Q: How can a nanobody hold a surface that combines a strand, whose backbone needs hydrogen-bond partners, with a largely nonpolar helix face interrupted by glutamine and glutamate? That is the problem at this site on the chemotaxis protein CheX from Brevundimonas.

The target is: MSVELRLGSVLDIHAAEPLRVQLLALRGQSVVVDGSGVERLGGLCLQVLMSAQKTWASDGHSLVIEGVSRDFADQWNAFGAAGLAHPQGEAA

The starting nanobody is: EVQLVESGGGLVQPGRSLTLSCAASGFDMNDFSDGWYRQAPGKQRELVAAISDFGHIYADSVKGRFTISRDNAKNSIYLQMNSLRPEDTALYYCAALSIAMARMYWGQGTQVTVSS

Here is the predicted structure of the unmutated complex.
Amino acid sequence: MSVELRLGSVLDIHAAEPLRVQLLALRGQSVVVDGSGVERLGGLCLQVLMSAQKTWASDGHSLVIEGVSRDFADQWNAFGAAGLAHPQGEAA
Amino acid sequence: EVQLVESGGGLVQPGRSLTLSCAASGFDMNDFSDGWYRQAPGKQRELVAAISDFGHIYADSVKGRFTISRDNAKNSIYLQMNSLRPEDTALYYCAALSIAMARMYWGQGTQVTVSS
């Protein structure tokens, strides 16, 4: 089973817990995250996504972040997250 | 009390469309991640689509054919199902994922049967 999660344009502190809870409910499924529409990526939401990548890899399923906006990539890279050029770290 | 009431299911031919509706009471859908799940006989319940403040989700099997929407004024969500296929046959459940409690609330389900 695979799902596509299309992120909205503003992922601020108010979106962090909803995103975390929804991702936990998707455990066991491969997820493709489309971040191309993100205009603001808050630090808490970034941490939720980074934690989810780690969790999915540990579970033996894929969580891939495809299509990143400039703002998404800038915030991710500034936070020091490895592999954001390709969200799974495969191209890094 | 949290209540979810589905409607709009039925028997349809392949290639046709249906719209499912889910009316919620006892909570504000804005405080939830709301969605549709389905379960075919002998299969696990699977996410079909979800909508929340962070964005929306579609299963790959329905992407491009199904559209989820939310009407906050009516405290309702809808699933527009186009180009229906026999493999879409299932009991469809409205669900609300409480963000505060990290728990699912379920409706009773509405049957969708796609058959010649």

A: Numbering each chain sequentially, without an antibody scheme, binder residues 54, 56, 58 and 60, in and just after CDR2, pair their backbones with target Gly8, Arg6, Glu4 and Ser2. Side chains from all three CDR loops meet the helix. Nothing here is measured in a lab: the structures are predicted, and each effect is judged from the computed interface. Each design is compared with the parent, the best nanobody so far.

Q: What happens with p.Phe54Met in CDR2 and p.Ser98Asp in CDR3?

A: The design scores far below the parent. Binder Phe54 lies against target Leu5, Pro18, Leu19 and Gln22, whereas Ser98 only grazes target Val21. Losing the ring may matter, but the variant cannot be placed reliably and neither substitution is isolated.

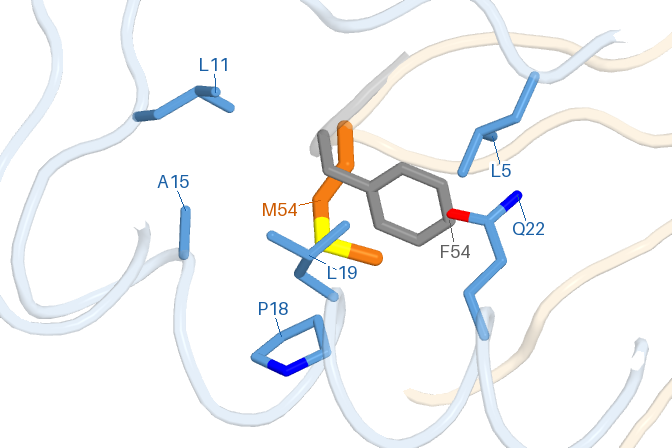
Binder p.Phe54Met, with the old side chain gray and the new one orange, near target Leu5, Pro18, Leu19 and Gln22 in blue. The close-ups each come from a single predicted structure, whose polar contacts are dashed; the text goes by what most predictions agree on, which may be fewer bonds.

Q: And p.Ser33Val in CDR1 with p.Tyr58Ser in CDR2?

A: Predicted binding is much weaker. Valine lacks the hydroxyl with which binder Ser33 can hydrogen-bond to target Gln22. Binder Tyr58 bonds to target Glu4 through its backbone, which serine could also do. That casts suspicion on position 33, though no dependable structure confirms it.

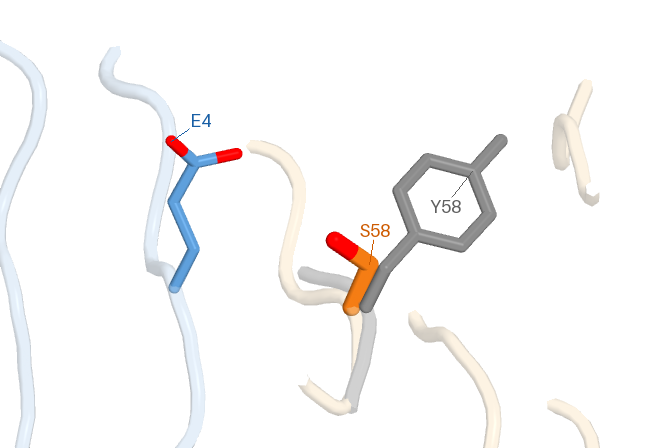
Binder p.Tyr58Ser beside target Glu4.

Q: What about p.Phe54Tyr with p.Ile99Gly in CDR3?

A: Predicted affinity falls sharply. Tyrosine adds a hydroxyl to a ring in mostly nonpolar surroundings, while glycine removes the side chain resting on target Glu17 and Pro18. Either could be costly, and the new contacts are uncertain.

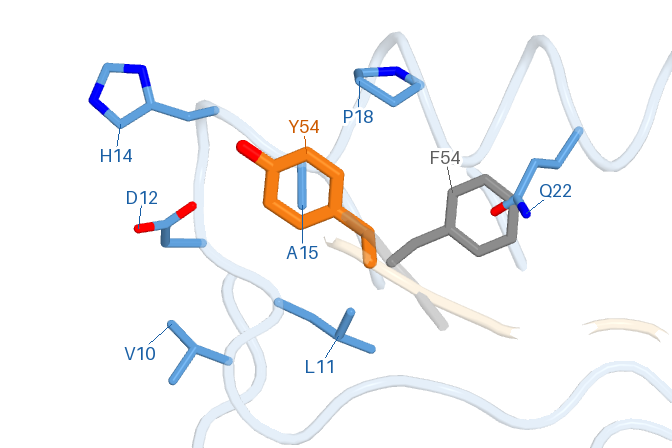
Binder p.Phe54Tyr near target His14, Ala15 and Pro18.

Q: How do p.Ser33Asp and p.Ser98Gly fare together?

A: Computed binding goes far down, leaving no trustworthy arrangement to inspect. Aspartate puts a charge where neutral serine bonds to target Gln22, and glycine may loosen CDR3. Their effects cannot be separated.

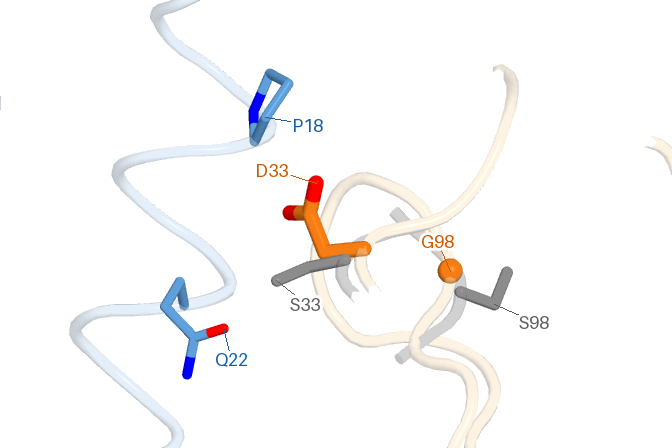
Binder p.Ser33Asp and p.Ser98Gly, overlaid on the parent's pose, near target Pro18 and Gln22.

Q: What do p.Phe54Gly and p.Ile57Leu, both in CDR2, do?

A: They are predicted to destabilize the complex greatly. Glycine deletes the ring, and leucine reshapes a side chain that sits against target Val3, Leu5 and Gln22. Two neighboring areas of packing are plausibly disturbed, although the variant's position is unresolved.

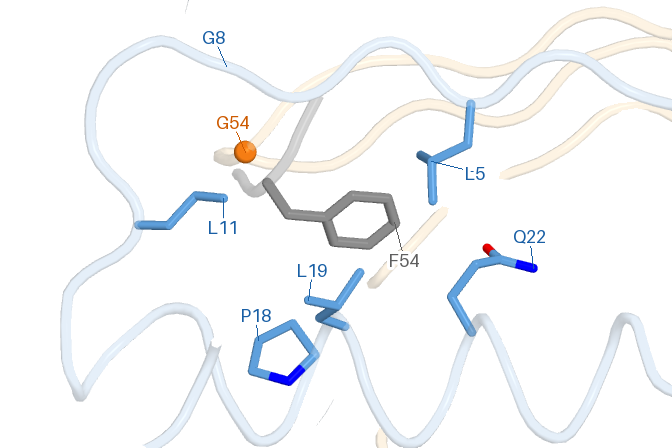
Binder p.Phe54Gly, overlaid on the parent's pose, near target Leu5, Pro18 and Leu19.

Q: And p.Tyr58Ile with p.Ile99Val?

A: This design scores above the starting nanobody, and both substitutions carry forward. Binder Ile58 keeps the backbone bond to target Glu4, and Val99 still touches target Glu17 and Pro18. These unchanged contacts do not explain the gain; perhaps beta-branched isoleucine helps hold the strand shape.

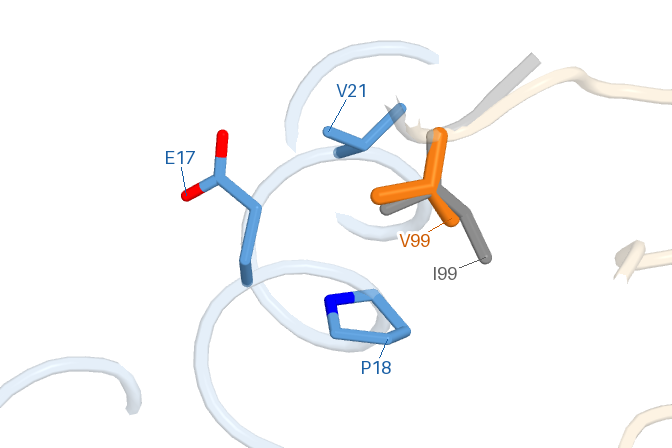
Binder p.Ile99Val near target Glu17, Pro18 and Val21.

Q: What does p.Ile57Leu do alone on this parent?

A: Predicted binding is far weaker. Binder Ile57 now fits against target Val3, Leu5, Gln22 and Leu26, spanning strand and helix. Leucine is equally large but branches farther from the backbone, so shape appears to matter in this parent. Its own contacts cannot be assigned.

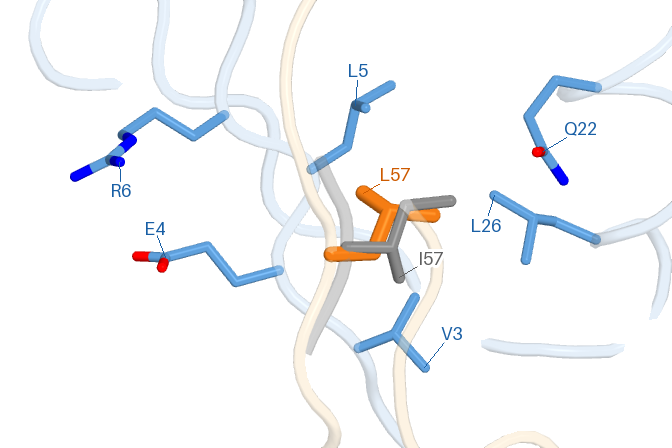
Binder p.Ile57Leu, overlaid on the parent's pose, near target Val3, Leu5, Gln22 and Leu26.

Q: And p.Ile57His?

A: It also scores far below the parent, with no reliable placement. A flat, polar imidazole probably suits the target's valine and leucines poorly compared with isoleucine's hydrocarbon.

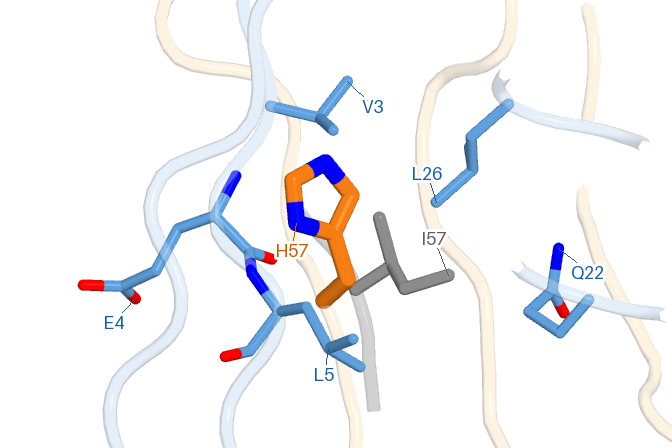
Binder p.Ile57His, overlaid on the parent's pose, near target Val3, Leu5 and Leu26.

Q: What follows from p.Val99Phe?

A: Predicted affinity rises, and Phe99 joins the parent. Where valine meets target Glu17 and Pro18, the ring covers target Pro18, Val21 and Gln22, plausibly burying more nonpolar helix surface. Nearby, binder Ser52 takes over from Ser33 in hydrogen-bonding to target Gln22. Binder Phe54 gains target Ala15 while leaving Leu19 and Gln22.

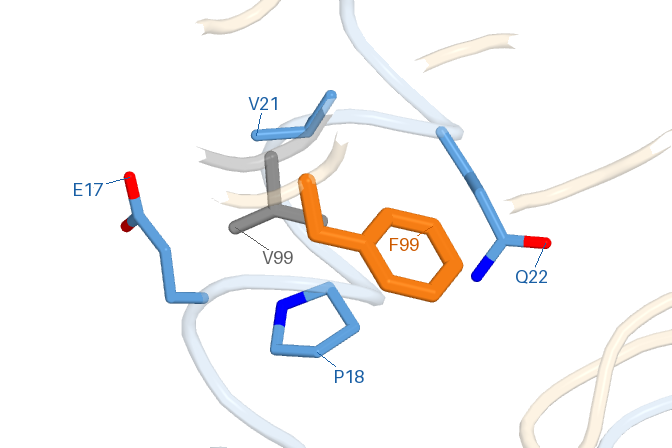
Binder p.Val99Phe near target Glu17, Pro18, Val21 and Gln22.

Q: How about p.Phe54Leu with p.Phe99Val?

A: Computed binding goes down steeply. Binder Leu54 retains the backbone bond to target Gly8 and contact with Ala15 and Pro18, even adding Leu19. Binder Val99 trades target Gln22 for Glu17, and binder Ala102 loses target Val21. Undoing the favorable Phe99 probably contributes, so leucine's share is unclear.

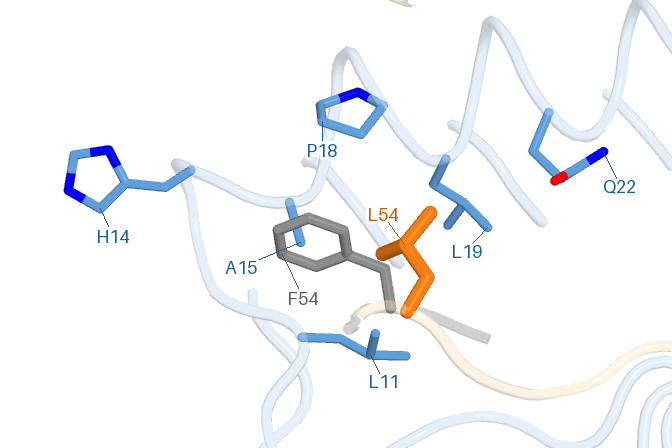
Binder p.Phe54Leu near target Ala15, Pro18 and Leu19.

Q: And p.Phe54Gly with p.Ala102Leu in CDR3?

A: The design scores far below the parent. Binder Gly54 still bonds to target Gly8 but has no side chain to cover Ala15 and Pro18, while binder Leu102 touches target Val21 as alanine does. Binder Ile57 and Leu97 also lose target Leu5 and Gln22, respectively. The missing ring is the likelier cause, though it is not isolated.

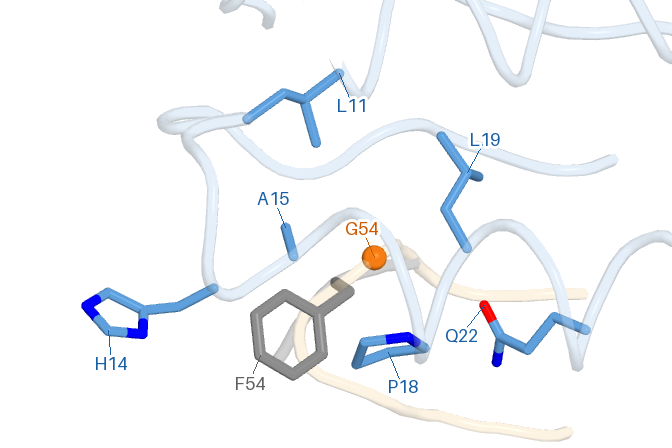
Binder p.Phe54Gly near target His14, Ala15 and Pro18.

Q: What happens with p.Gly55Phe and p.His56Ile in CDR2?

A: The pair is predicted to stabilize the complex, and both are kept. Binder Gly55 scarcely reaches the target, whereas Phe55 lies against target Leu5, Pro18, Leu19 and Gln22, the patch Phe54 covers in the starting design. Binder Ile56 keeps the backbone bond to target Arg6 but loses histidine's packing there. Binder Phe54 adds target His14, and Ser33 again bonds to target Gln22. Filling space between strand and helix may help, but the gain belongs to the pair.

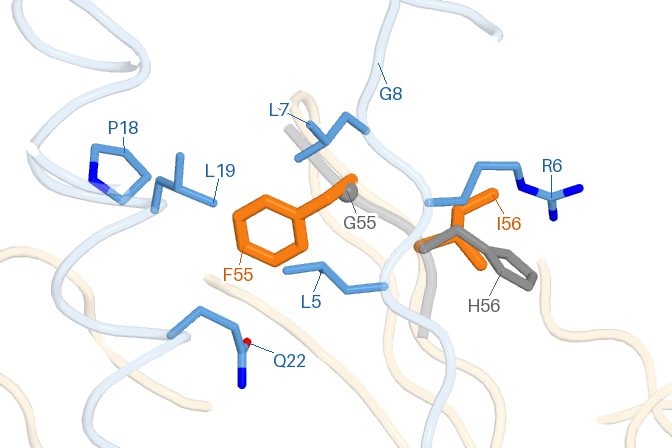
Binder p.Gly55Phe and p.His56Ile near target Leu5, Arg6, Pro18, Leu19 and Gln22.

Q: What about p.Ser33Tyr with p.Phe54Leu?

A: Predicted affinity falls a long way. Bulky Tyr33 touches target Gln22 without serine's hydrogen bond, and binder Leu97 loses that glutamine. Binder Leu54 keeps target Ala15 and Pro18 but misses His14. Both substitutions could contribute.

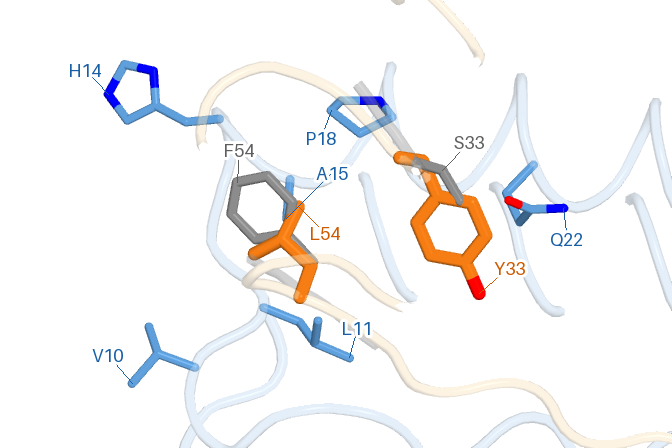
Binder p.Phe54Leu and p.Ser33Tyr near target His14, Ala15, Pro18 and Gln22.

Q: And p.Phe54Trp alone?

A: Predicted binding is about the same, so the parent stays. Tryptophan preserves the backbone bond to target Gly8 and the packing against His14, Ala15 and Pro18. This surface seems to accept a larger aromatic ring without rewarding it.

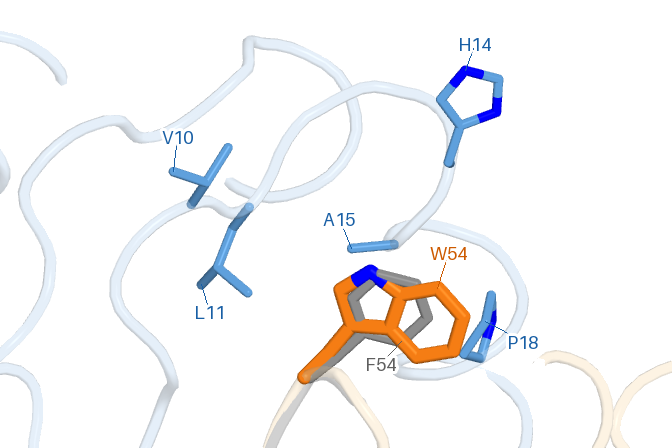
Binder p.Phe54Trp near target His14, Ala15 and Pro18.

Q: What if p.Phe54Trp comes with p.Ala59Gln in CDR2?

A: The design scores roughly level with the parent, and neither is kept. Tryptophan again matches phenylalanine's contacts. Binder Ala59 only brushes target Ser2 and Val3, while Gln59 reaches target Met1, a chain end perhaps too mobile to offer much.

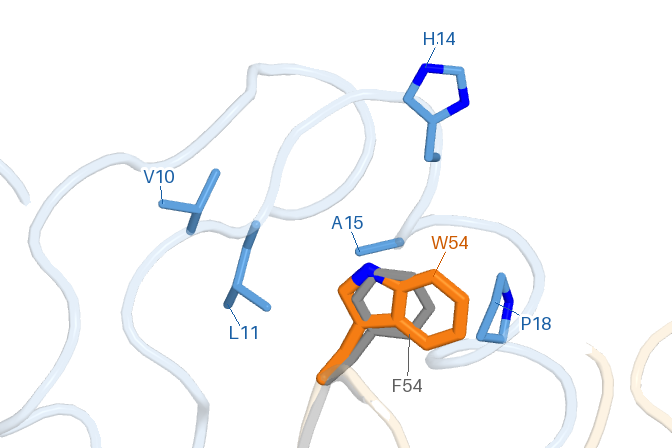
Binder p.Phe54Trp with target Val10, Leu11, His14, Ala15 and Pro18.

Q: How does p.Ile57Leu fare with p.Ile58Thr?

A: Computed binding holds steady, and the parent remains. Binder Leu57 meets the same target residues as isoleucine, Thr58 keeps the backbone bond to target Glu4, and framework Leu47 gains target Val3. Leucine's earlier penalty therefore depends on context. The added rings at binder positions 55 and 99 may make the interface more forgiving, or Thr58 may compensate.

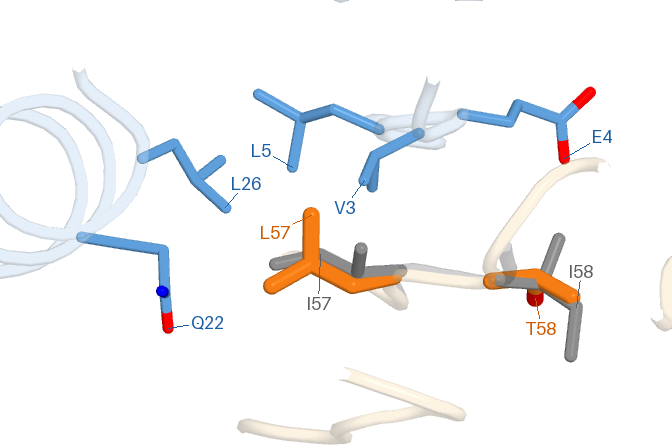
Binder p.Ile57Leu and p.Ile58Thr near target Val3, Glu4, Leu5, Gln22 and Leu26.

Q: What does p.Phe55Thr do?

A: Predicted affinity is essentially unchanged, and Phe55 stays. Threonine gives up target Pro18 and Leu19 but still touches Leu5 and Gln22. Both it and binder Ser52 hydrogen-bond to that glutamine, so polar bonding may offset the lost packing.

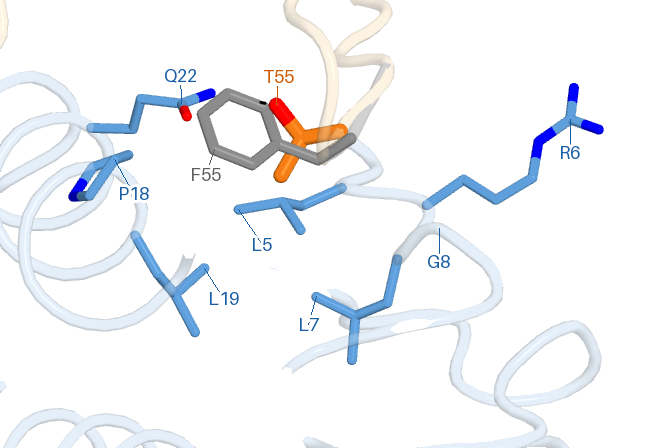
Binder p.Phe55Thr near target Leu5, Pro18, Leu19 and Gln22.

Q: And p.Asp34Met in CDR1 with p.Ile58Tyr?

A: This scores about even with the parent and is not carried forward. Neither residue at binder position 34 makes a lasting target contact, and Tyr58 keeps the backbone bond to target Glu4. Side-chain identity at 58 seems to matter little here.

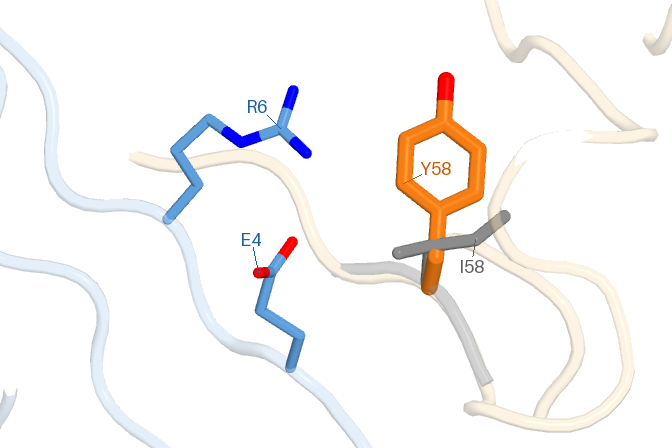
Binder p.Ile58Tyr near target Glu4 and Arg6.

Q: Which design ranks highest overall?

A: The one carrying p.Gly55Phe, p.His56Ile, p.Tyr58Ile and p.Ile99Phe relative to the start. Its predicted binding is far stronger, and its interface is modelled with confidence.

Its sequence is: EVQLVESGGGLVQPGRSLTLSCAASGFDMNDFSDGWYRQAPGKQRELVAAISDFFIIIADSVKGRFTISRDNAKNSIYLQMNSLRPEDTALYYCAALSFAMARMYWGQGTQVTVSS

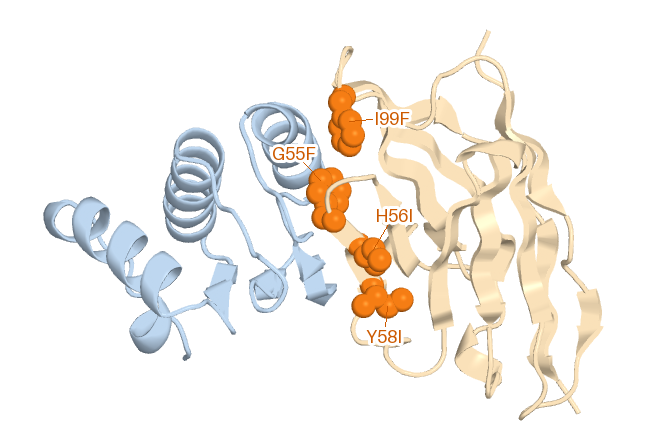
The whole complex, with the target pale blue, the binder pale orange and side chains that differ from the start as orange spheres.

Q: What does this target want from a binder?

A: The predictions favor backbone pairing through binder positions 54, 56, 58 and 60, with nonpolar side chains covering the adjacent helix. They favor phenylalanine or tryptophan at 54, over target His14, Ala15 and Pro18; isoleucine at 57, between strand and helix; and phenylalanine at 99, over target Pro18 and Val21. The top design also keeps small Ser33 bonded to target Gln22. Binder Leu97 on the helix and the salt bridge from binder Lys63 to target Glu4 persist, though neither is varied.

There is latitude at binder position 55, where phenylalanine and threonine score alike, and at 58, which accommodates isoleucine, threonine or tyrosine. The predictions disfavor histidine at 57 and tolerate leucine there only in one setting. They also caution against shrinking Phe54, giving it a hydroxyl or replacing Ser33, although that evidence comes entirely from paired substitutions.